The target is a putative 5-carboxymethyl-2-hydroxymuconate Delta-isomerase from Legionella. The site is a helical surface where hydrophobic side chains lie among polar and charged ones, and the binder is a 122-residue nanobody.

Target sequence: MPHLTLEYSSNIIEKDKLLSFFSECHAILATSLPANLASCKSRALCSDIFYIADGDSKHAFIHLDIKVMAGRSDETLQSTAHQLMELLNIYFEESMKKFQLQISIEISELGEFFLKSTR

Starting nanobody: QVQLQESGGGLVQAGGSLRLSCAKSGRSSNILSMGWFRQAPGKEREFVAAILWAAGGTNYADSVKGRFTILRDKGMNTAYLQMNSLEPEDTAVYYCAASTYVKLREDNVDFWGQGTQVTVSS

The predicted pose of the binder on its target:
Amino acid sequence: MPHLTLEYSSNIIEKDKLLSFFSECHAILATSLPANLASCKSRALCSDIFYIADGDSKHAFIHLDIKVMAGRSDETLQSTAHQLMELLNIYFEESMKKFQLQISIEISELGEFFLKSTR
Amino acid sequence: QVQLQESGGGLVQAGGSLRLSCAKSGRSSNILSMGWFRQAPGKEREFVAAILWAAGGTNYADSVKGRFTILRDKGMNTAYLQMNSLEPEDTAVYYCAASTYVKLREDNVDFWGQGTQVTVSS
Repeated sequence: MPHLTLEYSSNIIEKDKLLSFFSECHAILATSLPANLASCKSRALCSDIFYIADGDSKHAFIHLDIKVMAGRSDETLQSTAHQLMELLNIYFEESMKKFQLQISIEISELGEFFLKSTR
Repeated sequence: QVQLQESGGGLVQAGGSLRLSCAKSGRSSNILSMGWFRQAPGKEREFVAAILWAAGGTNYADSVKGRFTILRDKGMNTAYLQMNSLEPEDTAVYYCAASTYVKLREDNVDFWGQGTQVTVSS
């Protein structure tokens, strides 16, 4: 049951590509974890007000947070994160060229009290 | 086992066009990227173009940008390389490639086609 949250500074260029980006993220998760494609859920959050380092307008950020069910090895999670980072570099190339863009990923496990609807 | 069936090569005059096809079959649901590499006589095999299978994002070598277009048809399990404005230096054997990785590199290709000769005469 992967949950993906992409948070980004409002100066990112590729906003029209976010649905395609999530589609590729879900394909990676279905292959690499593996995860059930039908259970993957993604959302994007734009940070309209942001401040990075010294506040220079050339700074930008993208952070991908992923919560997955427990039970995968560290090696599987590392390989998955690596593929997702490659995808971020592909999809946000224009923003990387225009800004001093910092990209980060965090994969964590859903807690023991995670519940989902059976409907 | 994924199998790649290539077609579409041949002889063409400079300035002409060709379209390469590569159909994947077998258990191909874990393929995340497809693309082409090419090898001219006496040279190393080089990247040409790639397409991400899920949403169709594309990437091209600088030498072919604006002239080549990679496309895919998920229903036919087929990738296409439309090659326009062909030049004699595009002469090579073109190899279809498929990978379980999103960034297609020669060292992470999982399945290769047998290669298709493309010859561009002046």

Every structure and outcome here is a computer prediction, untested by experiment. Residues are numbered sequentially along each chain, not by an antibody scheme.

At the start, the nanobody's CDR1 rests N30 on target T31, and L32 on target A27 and I28. In CDR2, L52, A54 and A55 gather around target E24, while CDR3 reaches target I28, Q83, E86 and L87. Each mutant alters the nanobody and is compared with the current lead, the best design so far, which at first is the starting sequence.

How does V102Y rate as a change to binding? Very harmful, the prediction says. In CDR3, V102 nestles against target I28 and L87, and its backbone hydrogen-bonds to target Q83. With tyrosine there, the nanobody cannot be placed reliably, perhaps because the ring is too large for this hydrophobic patch.

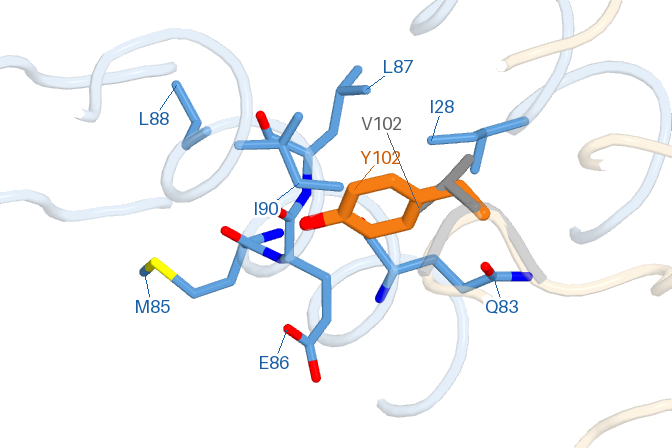
V102Y is overlaid on the earlier pose near target I28, Q83 and L87, with the old side chain gray, the new one orange and target residues blue. The close-ups each come from a single predicted structure, whose polar contacts are dashed; the text counts only contacts that most of the models share.

What does L52F/Y101L do to complex formation? It is predicted to disfavor it strongly. In the current lead, L52 of CDR2 leans on target E24, and Y101 of CDR3 on target Q83. The mutant has no dependable binding pose, and either mutation could be responsible.

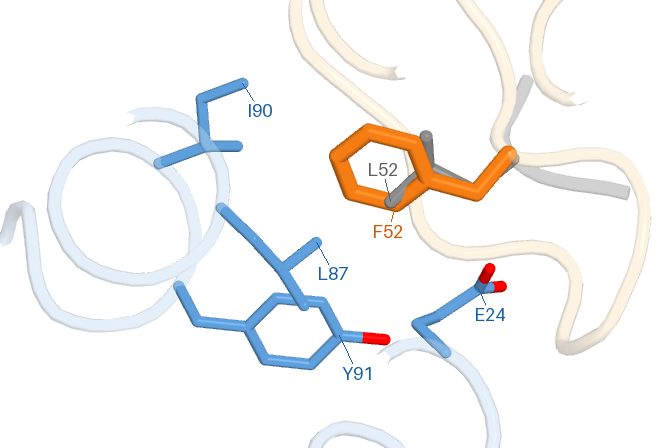
L52F is shown beside target E24, L87, I90 and Y91.

If you try A55G/Y101Q/K103R, what should you anticipate? A predicted improvement, and this mutant becomes the current lead. In CDR2, G55 gives up alanine's packing on target S20 and E24 but keeps the backbone hydrogen bond to E24. Its neighbor G56 gains one too, and binder L52 picks up target I90 and Y91.

In CDR3, Q101 still lies against target Q83 and now hydrogen-bonds to it, a natural pairing for two amides. R103 keeps lysine's contact with target E86, adding a salt bridge to it and packing against target I90. All three mutations make chemical sense, but arriving together, none can take the credit alone.

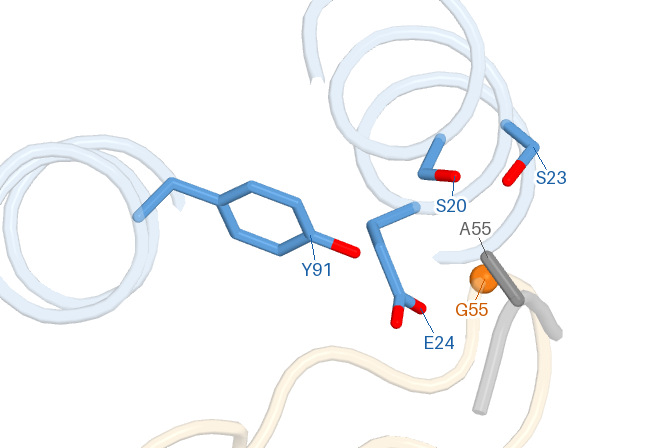
A55G is shown with target S20, S23, E24 and Y91.

How would you rate G55N? Most likely very harmful to modelled binding. G55 offers its backbone to target E24, and with asparagine in its place no convincing complex emerges. Since alanine also allows that hydrogen bond, the loop may have room here for only the smallest residues.

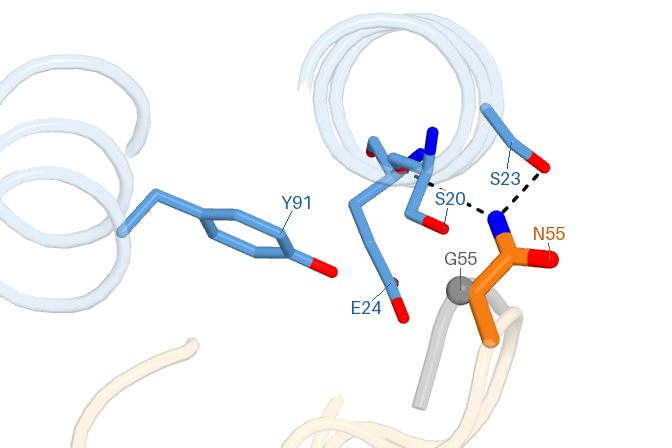
G55N appears alongside target S20, S23, E24 and Y91.

What happens to complex formation with G55P/V102A? It is predicted to be heavily disfavored, and the pose becomes uncertain. Proline lacks the backbone NH that G55 presumably donates to target E24. Alanine shortens a valine that now touches target I28, Q83, E86 and L87. Either loss could be enough.

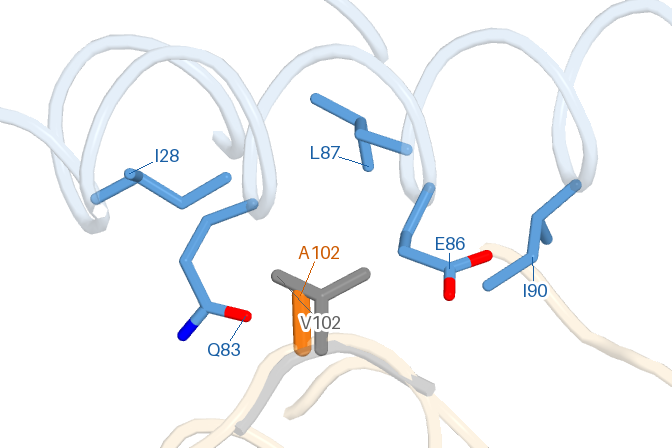
V102A is laid onto the earlier pose among target I28, Q83, E86, L87 and I90.

What would you expect from trying L32I? Better predicted binding, so the mutation joins the current lead. This CDR1 residue sits against target A27 and I28 both before and after, so the contacts do not explain the gain. Isoleucine branches closer to the backbone and may simply fit the surface more snugly.

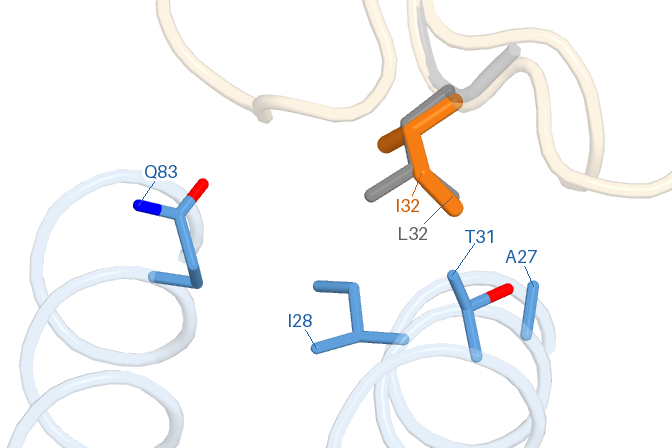
L32I is shown with target A27, I28, T31 and Q83.

Is I32V/Q101D/R103L beneficial, harmful or neutral? It is predicted to be severely harmful, leaving no trustworthy pose. Valine trims the side chain resting on target A27 and I28. Aspartate replaces the amide partner of target Q83 with a shorter, charged group, and leucine cannot make arginine's salt bridge to target E86. Their separate effects cannot be read from this mutant.

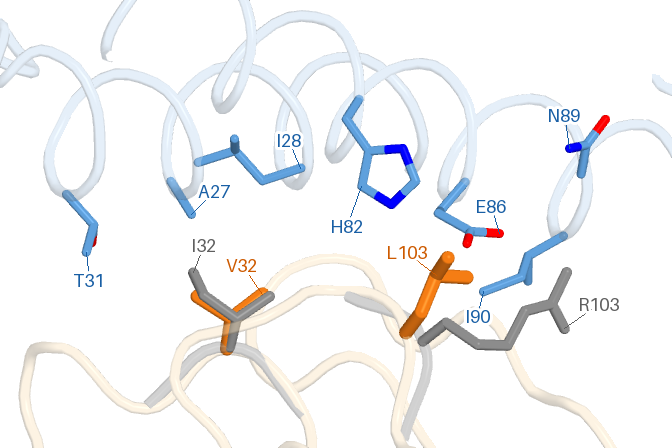
R103L and I32V are overlaid on the earlier pose near target A27, I28, E86 and I90.

Does G55E/G56L/T58W favor or disfavor the complex? The prediction is that it greatly disfavors it. Both CDR2 glycines hydrogen-bond through their backbones to target E24, while binder T58 only grazes target I90. The mutant finds no reliable placement, plausibly because it brings a negative charge toward E24 and adds considerable bulk to a compact loop.

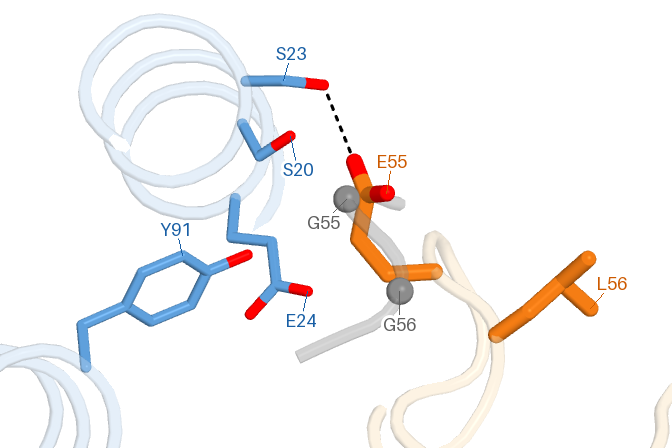
G55E and G56L are shown near target S20, S23, E24 and Y91.

Suppose you try A54G/G55N/G57A: what happens to binding? A steep predicted decline, with no well-defined complex. In the current lead all three backbones bond to target E24, with A54 also packing against it and G57 also bonding to target Y91. G55N was very damaging alone in an earlier lead, so this says little about the other two mutations.

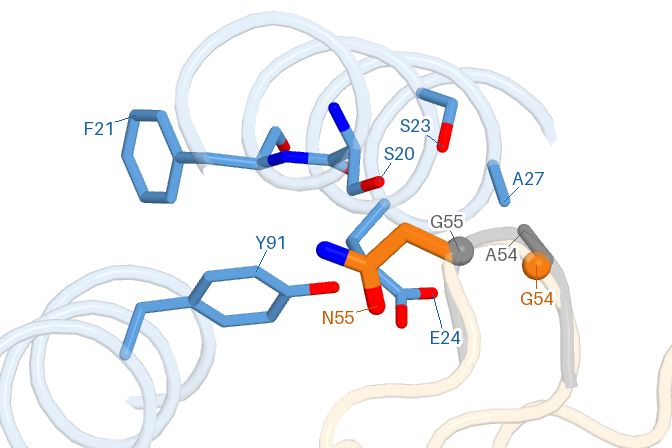
G55N and A54G are laid onto the earlier pose beside target S20, E24, A27 and Y91.

How does T100N rate? Neutral, most likely: predicted binding is about the same, and the current lead stays. By now T100 in CDR3 has no consistent contact with the target, and asparagine merely brushes target T31. There seems little to gain or lose from this swap at the edge of the interface.

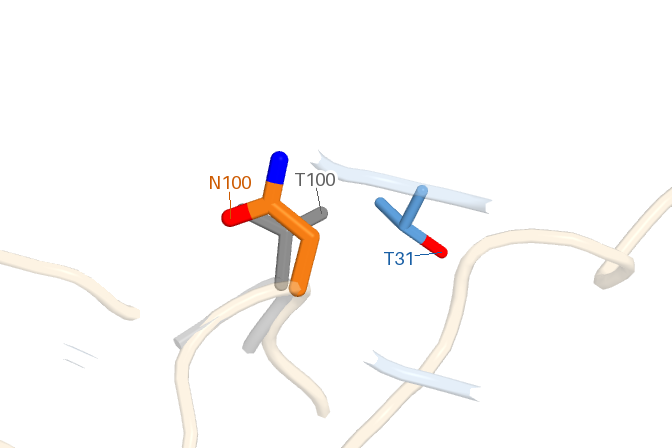
T100N is shown next to target T31.

What is the effect of G57F on complex formation? It is predicted to be disfavored. Phenylalanine packs against target I90 and Y91, but glycine's backbone hydrogen bonds to target E24 and Y91 disappear. Elsewhere, binder N30 gains contact with target T31, and binder G55 a backbone bond to target S20. Binder L52 loses target I90, and framework K65 loses a salt bridge to target E93 along with its closeness to the like-charged target K97. The new contacts apparently fail to repay what is lost.

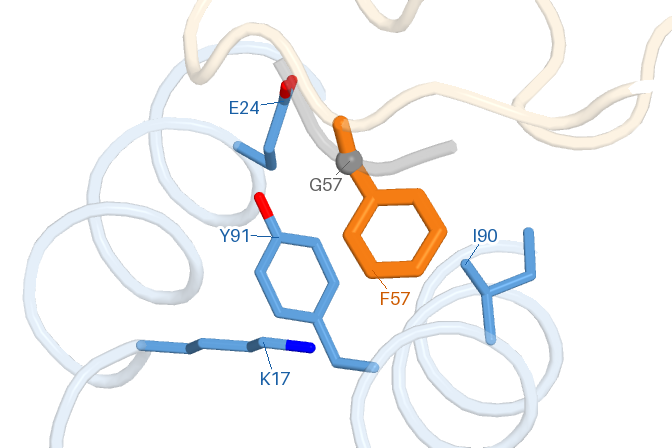
G57F is shown among target K17, E24, I90 and Y91.

What would you anticipate from G56R/T58S? A large drop in predicted binding. Arginine might seem a good partner for target E24, yet it only skims E24 and Y91, and the backbone bond made by G56 is gone. Serine, like threonine, hardly reaches target I90. Binder G55 gains a backbone bond to target Y91, but binder G57 and Q101 lose their hydrogen bonds to target E24 and Q83, and binder I32 leaves target A27. The disturbance appears to spread from CDR2 across the interface.

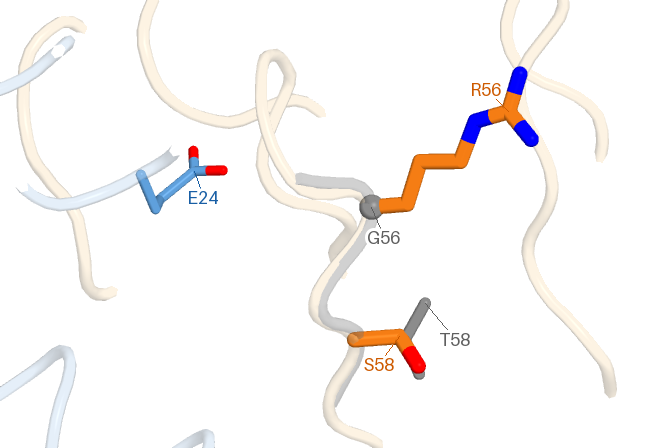
G56R and T58S are shown with target E24.

How should L52H/G57M/V102S be rated? Very harmful, by prediction, with no credible pose. Histidine replaces a leucine lying against target E24 and I90, and methionine adds a side chain where the backbone bonds to target E24 and Y91. Serine puts a small polar group where valine meets target I28 and L87. Any of these could contribute.

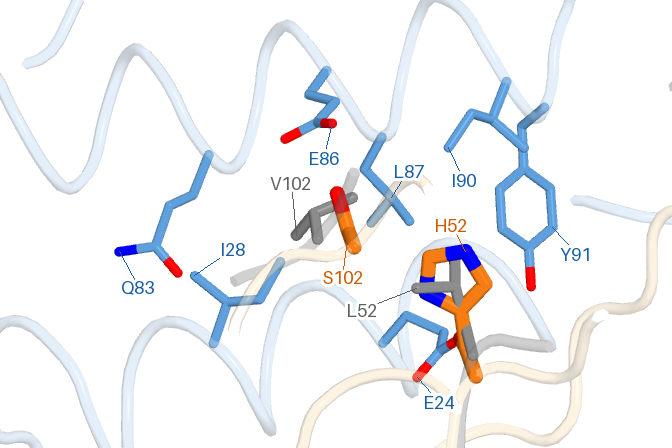
V102S and L52H are shown with target E24, I28, Q83, L87 and I90.

How does complex formation respond to N59H/L104M? It is predicted to be favored, and both mutations enter the current lead. In CDR2, N59 scarcely meets target I90, whereas the histidine ring packs against it. Position 104 in CDR3 makes no lasting target contact as either residue, and binder R105 loses its salt bridge to target E86. The histidine offers a visible explanation, but neither mutation is tested alone.

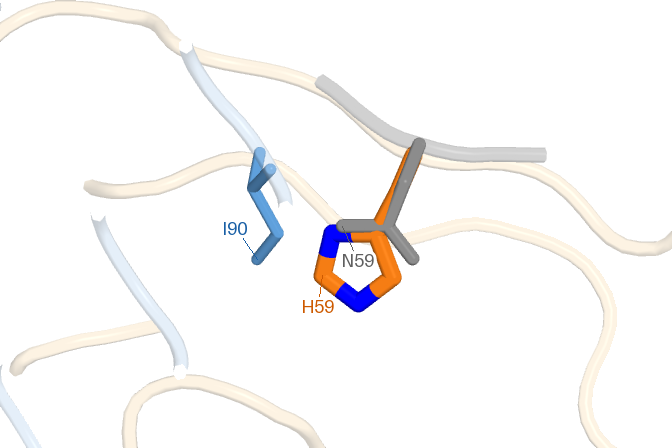
N59H is shown beside target I90.

If you try I32V by itself, what should you expect? A sharp decline in predicted binding. Isoleucine rests on target A27 and I28, while valine, one carbon smaller, holds no steady contact. Since leucine also reaches this patch, the likely problem is length.

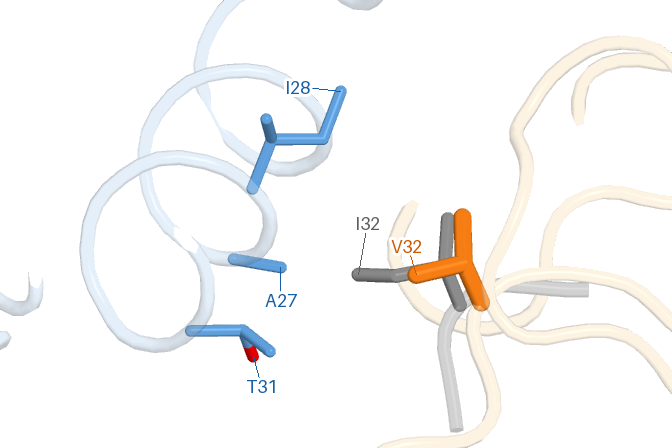
I32V is shown with target A27, I28 and T31.

The best design overall carries L32I/A55G/N59H/Y101Q/K103R/L104M. It is predicted to bind far better than the starting nanobody, and its interface is modelled with confidence.

Final nanobody: QVQLQESGGGLVQAGGSLRLSCAKSGRSSNIISMGWFRQAPGKEREFVAAILWAGGGTHYADSVKGRFTILRDKGMNTAYLQMNSLEPEDTAVYYCAASTQVRMREDNVDFWGQGTQVTVSS

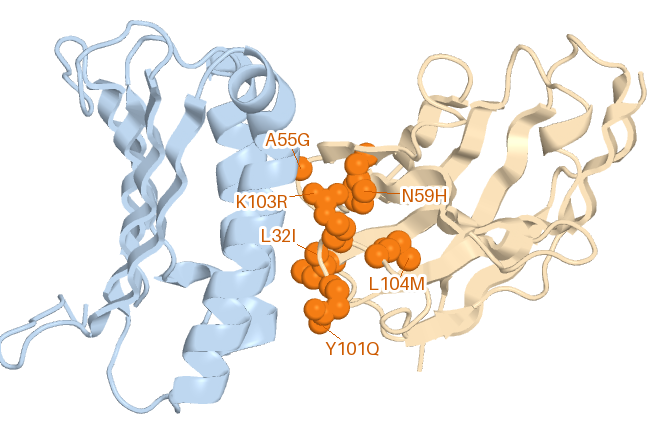
The whole final complex is shown with the target pale blue, the binder pale orange and the side chains that differ from the start as orange spheres.

The predictions favor a binder that meets target E24 with backbone hydrogen bonds, here from the small CDR2 residues A54, G55, G56 and G57. Around that loop they favor well-fitted hydrophobic side chains: isoleucine at binder position 32 for target A27 and I28, and valine at 102 for target I28 and L87. Binder L52 and H59 cover target I90, Q101 pairs its amide with target Q83, and R103 and K65 offer positive charges to target E86 and E93, though none of these five is tested in isolation.

The clearest things to avoid are asparagine at binder position 55, a large ring at 57 or 102, and a shorter side chain at 32. The combined mutants also suggest caution about adding bulk anywhere in the glycine run, shrinking V102 or removing the charge at 103.